The starting design was a 71-residue, three-helix minibinder that laid its second and third helices across the strands and neighbouring loops of its target, the bacterial addiction module toxin RelE.

Target: MSYHTQYSRQAAKRLDGLDRATRQRMERRLDELEENPYDPRISKLLKGWESLRSSRVGDWRILYTIQEETKTIYIVAIRPRGDAYRNL

Starting design: EELDLDKMSPKELAKLAKSLMKEKGFKTGDDAFKYILKMLSSKDPREREDAFKFAYVLAGLPEAEEEEEEE

Here is the predicted structure of the unmutated complex.
Amino acid sequence: MSYHTQYSRQAAKRLDGLDRATRQRMERRLDELEENPYDPRISKLLKGWESLRSSRVGDWRILYTIQEETKTIYIVAIRPRGDAYRNL
Amino acid sequence: EELDLDKMSPKELAKLAKSLMKEKGFKTGDDAFKYILKMLSSKDPREREDAFKFAYVLAGLPEAEEEEEEE
């Protein structure tokens, strides 16, 4: 009944690049999402969208979508929130 | 072909998303995203990778809107 997670290359690269403490928090959140990716305590639909959900972990967010037929969570991105983006 | 999407801000991604949607003929980001969800389940790994990249870019639209509300 639990979900399985697949990562984009961008999401996997970002997760590997986090400091150890932040990565551990992210991995624990990802485990929670595999148990229930719709849990309103940790997940919200992005404003105005039906299929893209967000889970906040500190200064980061996990952007993902779910395919119910296969019980698969697709992790699209792990990105900094708001002003956490560096100048590009 | 390999843009460094990790360095783009939500506003930059949103601008790219609008350009890609116009090129591909989608009227809204949500319509484009529903199409991408179908591609994410493709058995072709290149289609899945392309779908992930498009989804990454499209997610900039709602993220940029959230940042504007905070400012």

All structures and binding effects here were computed, and would need confirming by experiment.

From helix 2, F33 sat against target W49, S51, L52 and T65. From helix 3, F52 covered target Y7, S8, Y74 and V76, while Y56 lay against target Q10, A77 and R79. The binder's acidic tail formed salt bridges with target K47, R61 and R79.

## Mutant 1: F33L + F52T

The binder bearing F33L + F52T was predicted to fall far short of the starting design, which remained the working design. The mutant could not be placed reliably on RelE. Both replacements removed a broad aromatic ring, one beside target W49 and the other beside target Y74. The smaller side chains presumably could not cover those surfaces, though their separate effects were unknown.

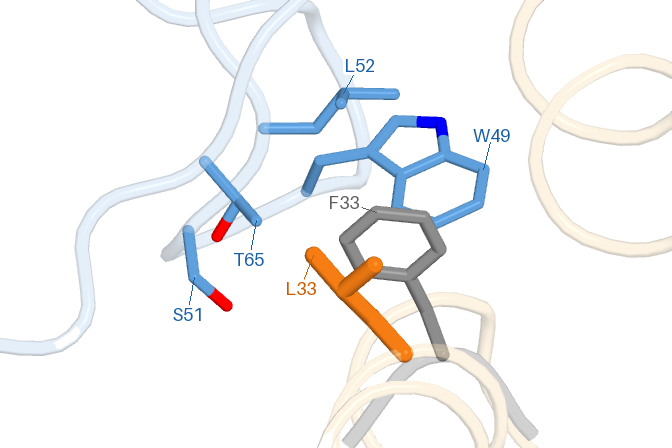
F33L is shown with target W49, S51, L52 and T65, the old side chain in gray, the new in orange and target residues in blue. Throughout, dashed lines are the polar contacts of just the one model drawn; the text goes by what most predictions agree on, which may be fewer bonds.

## Mutant 2: K53Q + A55L

K53Q + A55L versus the working design came out weaker in predicted binding. In helix 3, K53 had only grazed target Q10, and glutamine found no lasting partner. L55 met target V76 as alanine had, but contacts elsewhere disappeared, including the salt bridge from binder E49 to target R9. The extra bulk may have shifted the helix.

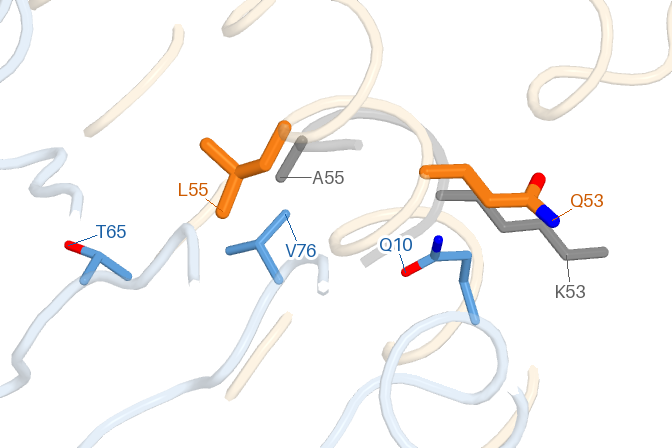
A55L and K53Q are shown with target Q10, T65 and V76.

## Mutant 3: D6N + Y56H

The D6N + Y56H variant was predicted to bind more strongly, and became the working design. In the N-terminal loop, D6 had merely brushed target Q10, K13 and R14. N6 settled against Q10 and R14, hydrogen bonding to both through its backbone and to Q10 through its side chain.

In helix 3, H56 kept tyrosine's packing against target Q10 and A77 and hydrogen bonded to target R79, which also gained bonds to the backbone of binder L5 and M8. A neutral amide and a smaller ring may together have let the loop approach.

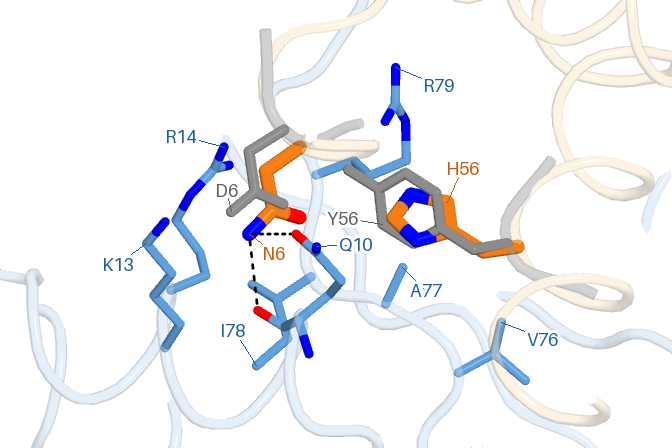
Y56H and D6N are shown with target residues including Q10, R14, A77 and R79.

## Mutant 4: L40K + L58I

Against the working design, L40K + L58I lost heavily on predicted binding, and no dependable bound arrangement emerged. L40 in helix 2 had rested on target Y74, and L58 in helix 3 on target W49. A charge beside the first ring or a beta-branched side chain beside the second could have spoiled the fit.

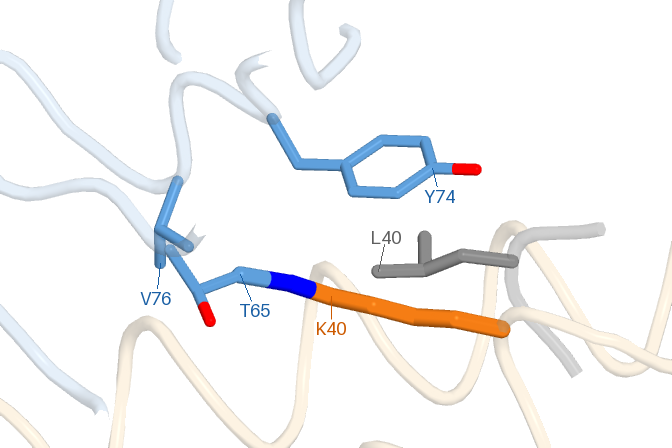
L40K is shown with target T65, Y74 and V76.

## Mutant 5: L13M + E49R

The binder bearing L13M + E49R greatly underperformed the working design in the prediction. M13 in helix 1 made fuller contact with target R79 than leucine had. In helix 3, however, E49 had lain against target R9 and hydrogen bonded to its backbone, whereas R49 put one positive charge beside another. Binder L5, N6 and M8 also lost backbone hydrogen bonds. Repulsion seemed the likelier cause, although methionine may have disturbed the loop.

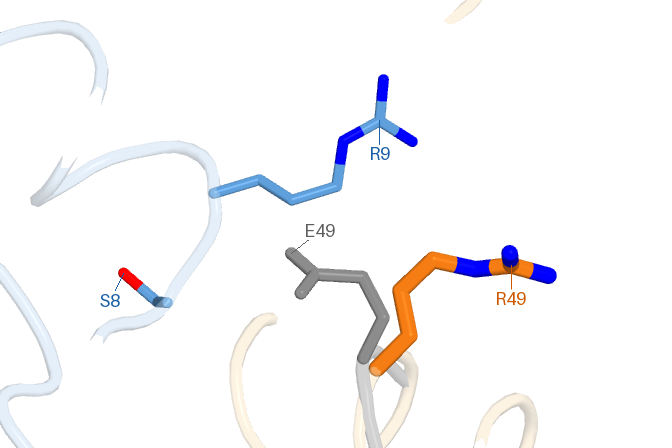
E49R is shown with target S8 and R9.

## Mutant 6: L37F + H56E

For L37F + H56E versus the working design, computed binding was weaker. In helix 2, F37 kept leucine's contact with target Q67 but exchanged Y74 for T65 and I66. E56 formed a salt bridge with target R79 yet gave up histidine's packing on target Q10, and binder N6 lost hydrogen bonds to target Q10 and R14. The new charge pair apparently did not repay those losses.

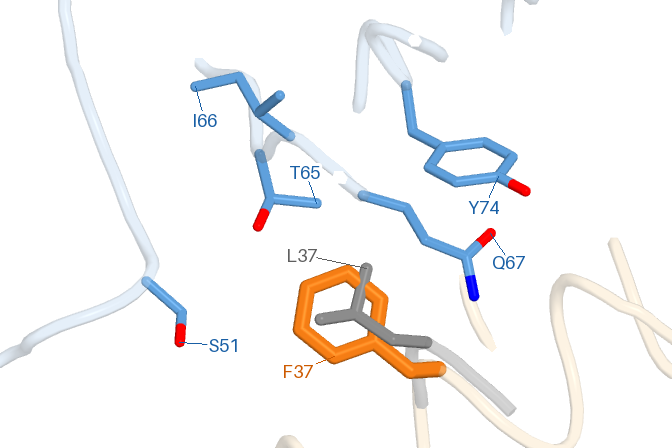
L37F is shown with target S51, T65, I66, Q67 and Y74.

## Mutant 7: M8D + E49I

The M8D + E49I variant was expected to bind far less strongly, and its position on RelE was uncertain. Loop residue M8 had bonded to target R79 through its backbone, an arrangement aspartate might have unsettled. Isoleucine at binder position 49 could supply neither glutamate's charge nor its hydrogen bond to target R9. Either replacement could have been responsible.

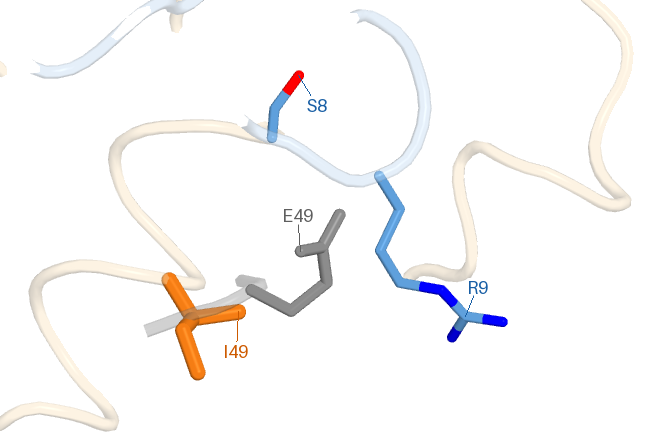
E49I is shown with target S8 and R9.

## Mutant 8: L40Q

Against the working design, L40Q lost on modelled binding. Glutamine still lay on target Y74 and added hydrogen bonds to target T65 and Y74, but binder L37 came off Y74 and binder H56 off target Q10. This lone replacement suggested that position 40 preferred a hydrophobic side chain, consistent with the earlier lysine mutant. Stripping water from an amide can cost more than its new bonds return.

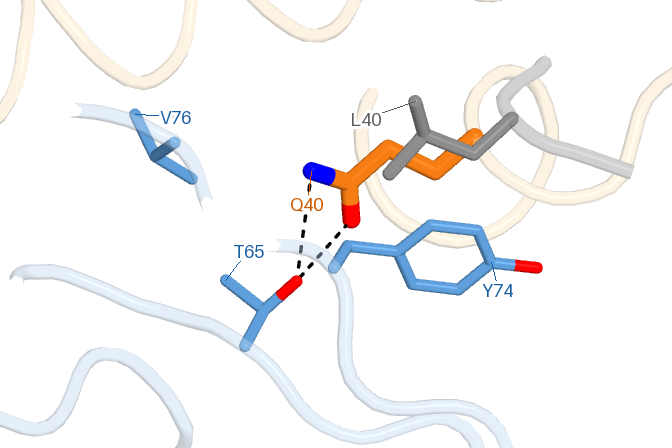
L40Q is shown with target T65, Y74 and V76.

## Mutant 9: D30N + E63L

The binder bearing D30N + E63L was predicted to outperform the working design, and both replacements were kept. D30 in helix 2 had hydrogen bonded to target E50 and S51 while holding its negative charge near that of E50. N30 bonded to the backbone of target G48 and E50 without that repulsion.

In helix 3, binder position 63 traded a salt bridge with target R79 for packing against the target's L46, R61 and L63. Charge relief and added hydrophobic contact were both plausible contributors.

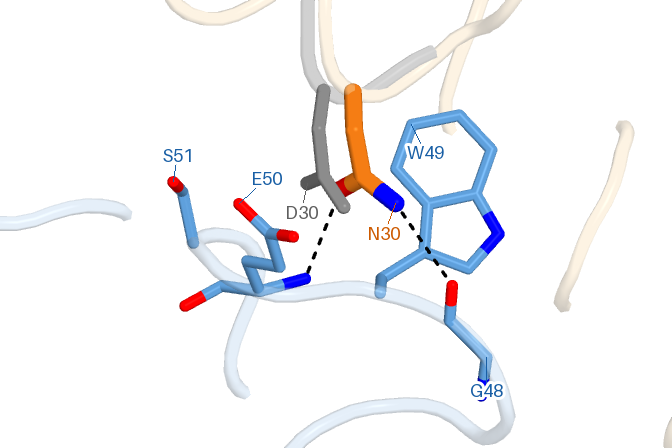
D30N is shown with target G48, W49, E50 and S51.

## Mutant 10: P10N

P10N versus the working design gave stronger predicted binding, and was carried forward. Proline in helix 1 had scarcely reached target R79, whereas asparagine hydrogen bonded to it. The gain belonged to this replacement alone, probably because it offered another acceptor to an arginine already held by the binder's loop.

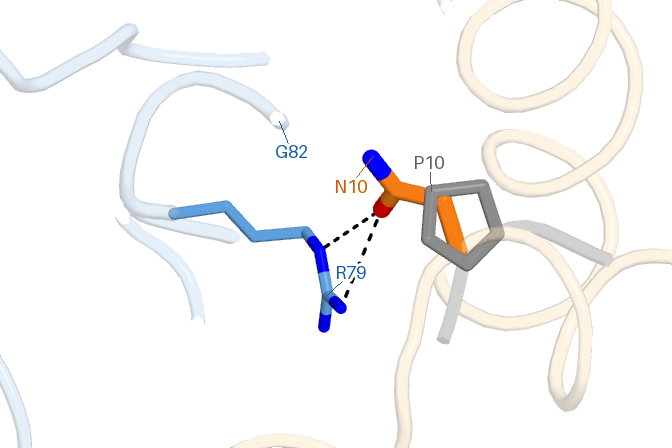
P10N is shown with target R79 and G82.

## Mutant 11: K53R + P62A

The K53R + P62A variant was computed to bind more strongly, and took over as the working design. The local changes in helix 3 explained little: R53 just reached target Q10, where lysine had no stable contact, and A62 kept proline's contact with target W49 but lost L46. Elsewhere, binder D4 and L5 gained hydrogen bonds to target Q10, and binder L13 settled against target R79. Removing a proline may have steadied the helix, but that was not tested alone.

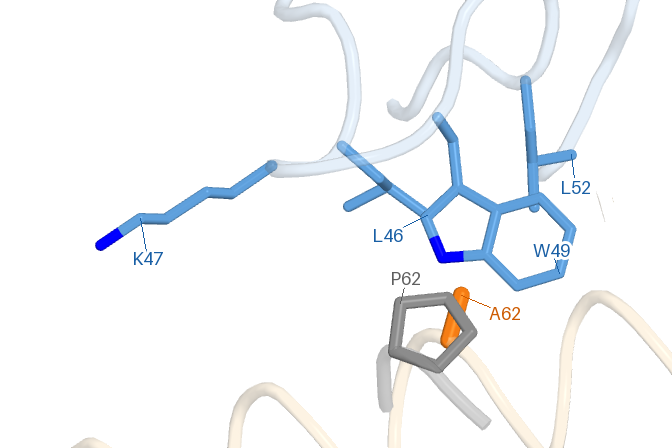
P62A is shown with target L46, K47, W49 and L52.

## Mutant 12: E23K + S41Q

Against the working design, E23K + S41Q roughly tied on predicted binding, and was not kept. Position 23 in helix 1 had no lasting contact with RelE with either charge. In helix 2, S41 had skimmed target Y74, and Q41 leaned on target Q67 to no evident benefit.

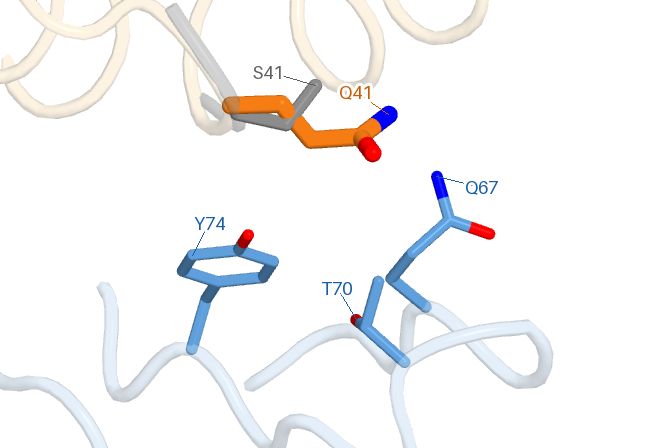
S41Q is shown with target Q67, T70 and Y74.

## Mutant 13: L37M + R46K

The binder bearing L37M + R46K was predicted to perform much like the working design, which stayed unchanged. Methionine kept leucine's contact with target T65 and extended to Q67, while binder F33 exchanged target W49 for S51. Neither side chain at position 46 in helix 3 engaged RelE steadily. These conservative replacements seemed only to redistribute the packing.

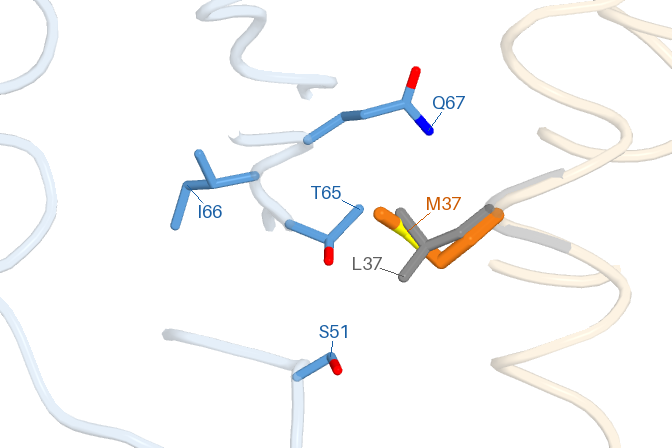
L37M is shown with target S51, T65, I66 and Q67.

## Mutant 14: N6Q + K7Q

N6Q + K7Q versus the working design was weaker in the model. Loop position 7 had no regular partner before or after, which pointed toward position 6. Glutamine still lay against target Q10 and R14, but lost the bond to R14 and part of the bonding to Q10. Binder D4 also lost its links to target Q10 and K13. One extra methylene was probably too much for this network.

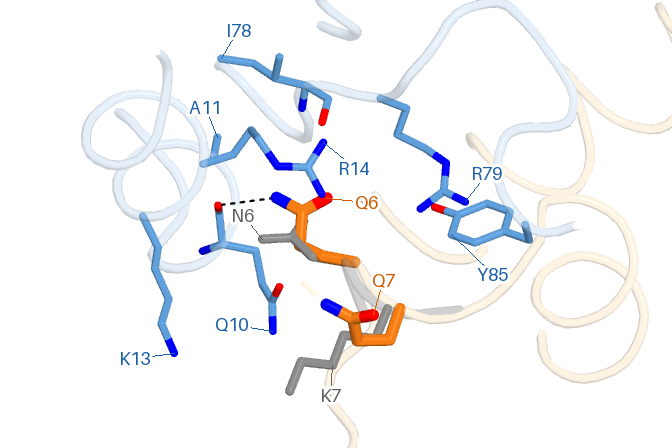
N6Q and K7Q are shown with target residues including Q10, K13, R14 and R79.

## Mutant 15: N30D + A62S

The N30D + A62S variant was predicted to bind less strongly. Aspartate restored the negative charge beside target E50 and lost asparagine's bonds to the target backbone. S62 replaced alanine's packing on target W49 with contact to L46 and hydrogen bonds to W49 and the K47 backbone, while binder A59 left target L52 and L63. The result fitted a preference for neutrality at binder position 30, though serine may have shared the blame.

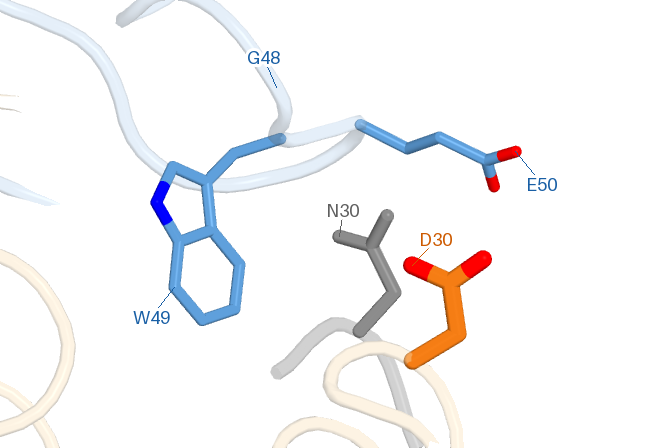
N30D is shown with target G48, W49 and E50.

## Mutant 16: L37M + S41Q

Against the working design, L37M + S41Q came out about level on computed binding, and was not adopted. M37 retained target T65, and both new helix 2 side chains reached target Q67. As in their earlier pairings, extra contact with that glutamine appeared to add little.

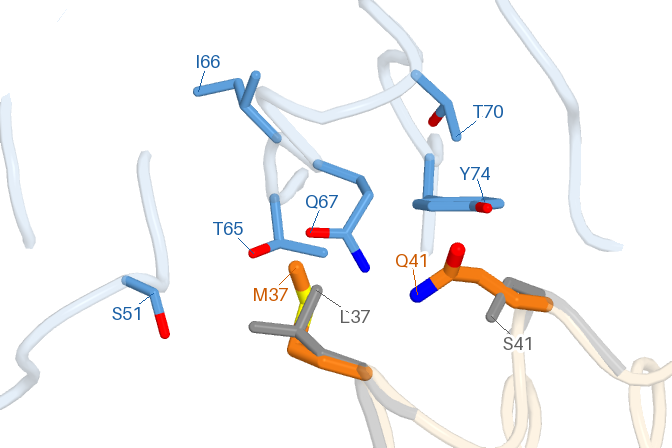
L37M and S41Q are shown with target residues including T65, Q67 and Y74.

## Mutant 17: A55F

The binder bearing A55F was predicted to underperform the working design by a wide margin. Alanine in helix 3 had rested on target V76, and phenylalanine also reached target L52 and T65. Yet binder D4 lost its hydrogen bond to target Q10, and binder N30 its packing on target W49. As with the earlier leucine, bulk here probably wedged the helix out of its preferred position.

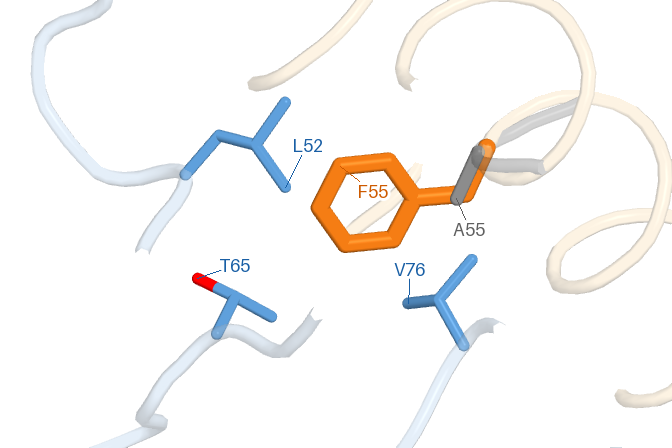
A55F is shown with target L52, T65 and V76.

## The final design and what RelE favored

The best design carried D6N + P10N + D30N + K53R + Y56H + P62A + E63L. It was predicted to bind far better than the start, with a confidently modelled interface.

Final design: EELDLNKMSNKELAKLAKSLMKEKGFKTGNDAFKYILKMLSSKDPREREDAFRFAHVLAGLALAEEEEEEE

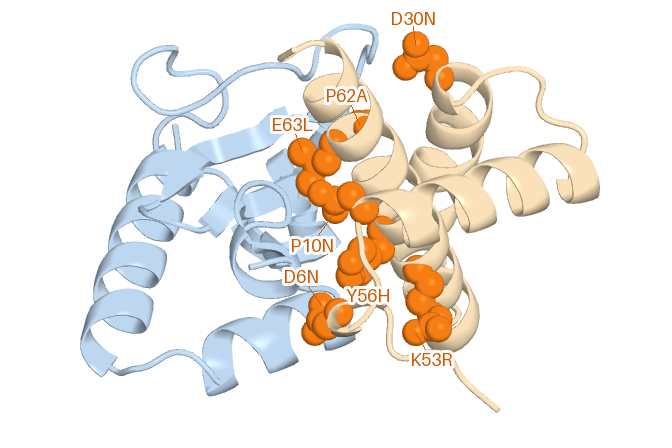
The final complex is shown with the target in pale blue, the binder in pale orange and side chains differing from the start as orange spheres.

The predictions favored a hydrophobic center, with aromatic F33 and F52 and nonpolar L40 and L58 on the binder covering target W49, L52, T65, Y74 and V76, and a small alanine at binder position 55. Further along helix 3, they favored A62 against target W49 and leucine at 63 against target R61 and L63.

Around that center they favored compact polar side chains: binder N6 at target Q10 and R14, binder N10 and H56 at target R79, neutral binder N30 beside target E50, and acidic binder E49 beside target R9. Only binder positions 10, 40 and 55 were changed alone, so the other preferences were inferred from pairs.

On the binder, the predictions argued against shrinking both central aromatics, enlarging position 55, making position 40 polar, lengthening the side chain at 6, and placing like charges beside target R9 or E50. Added contacts did not appear to help when they disturbed the existing fit.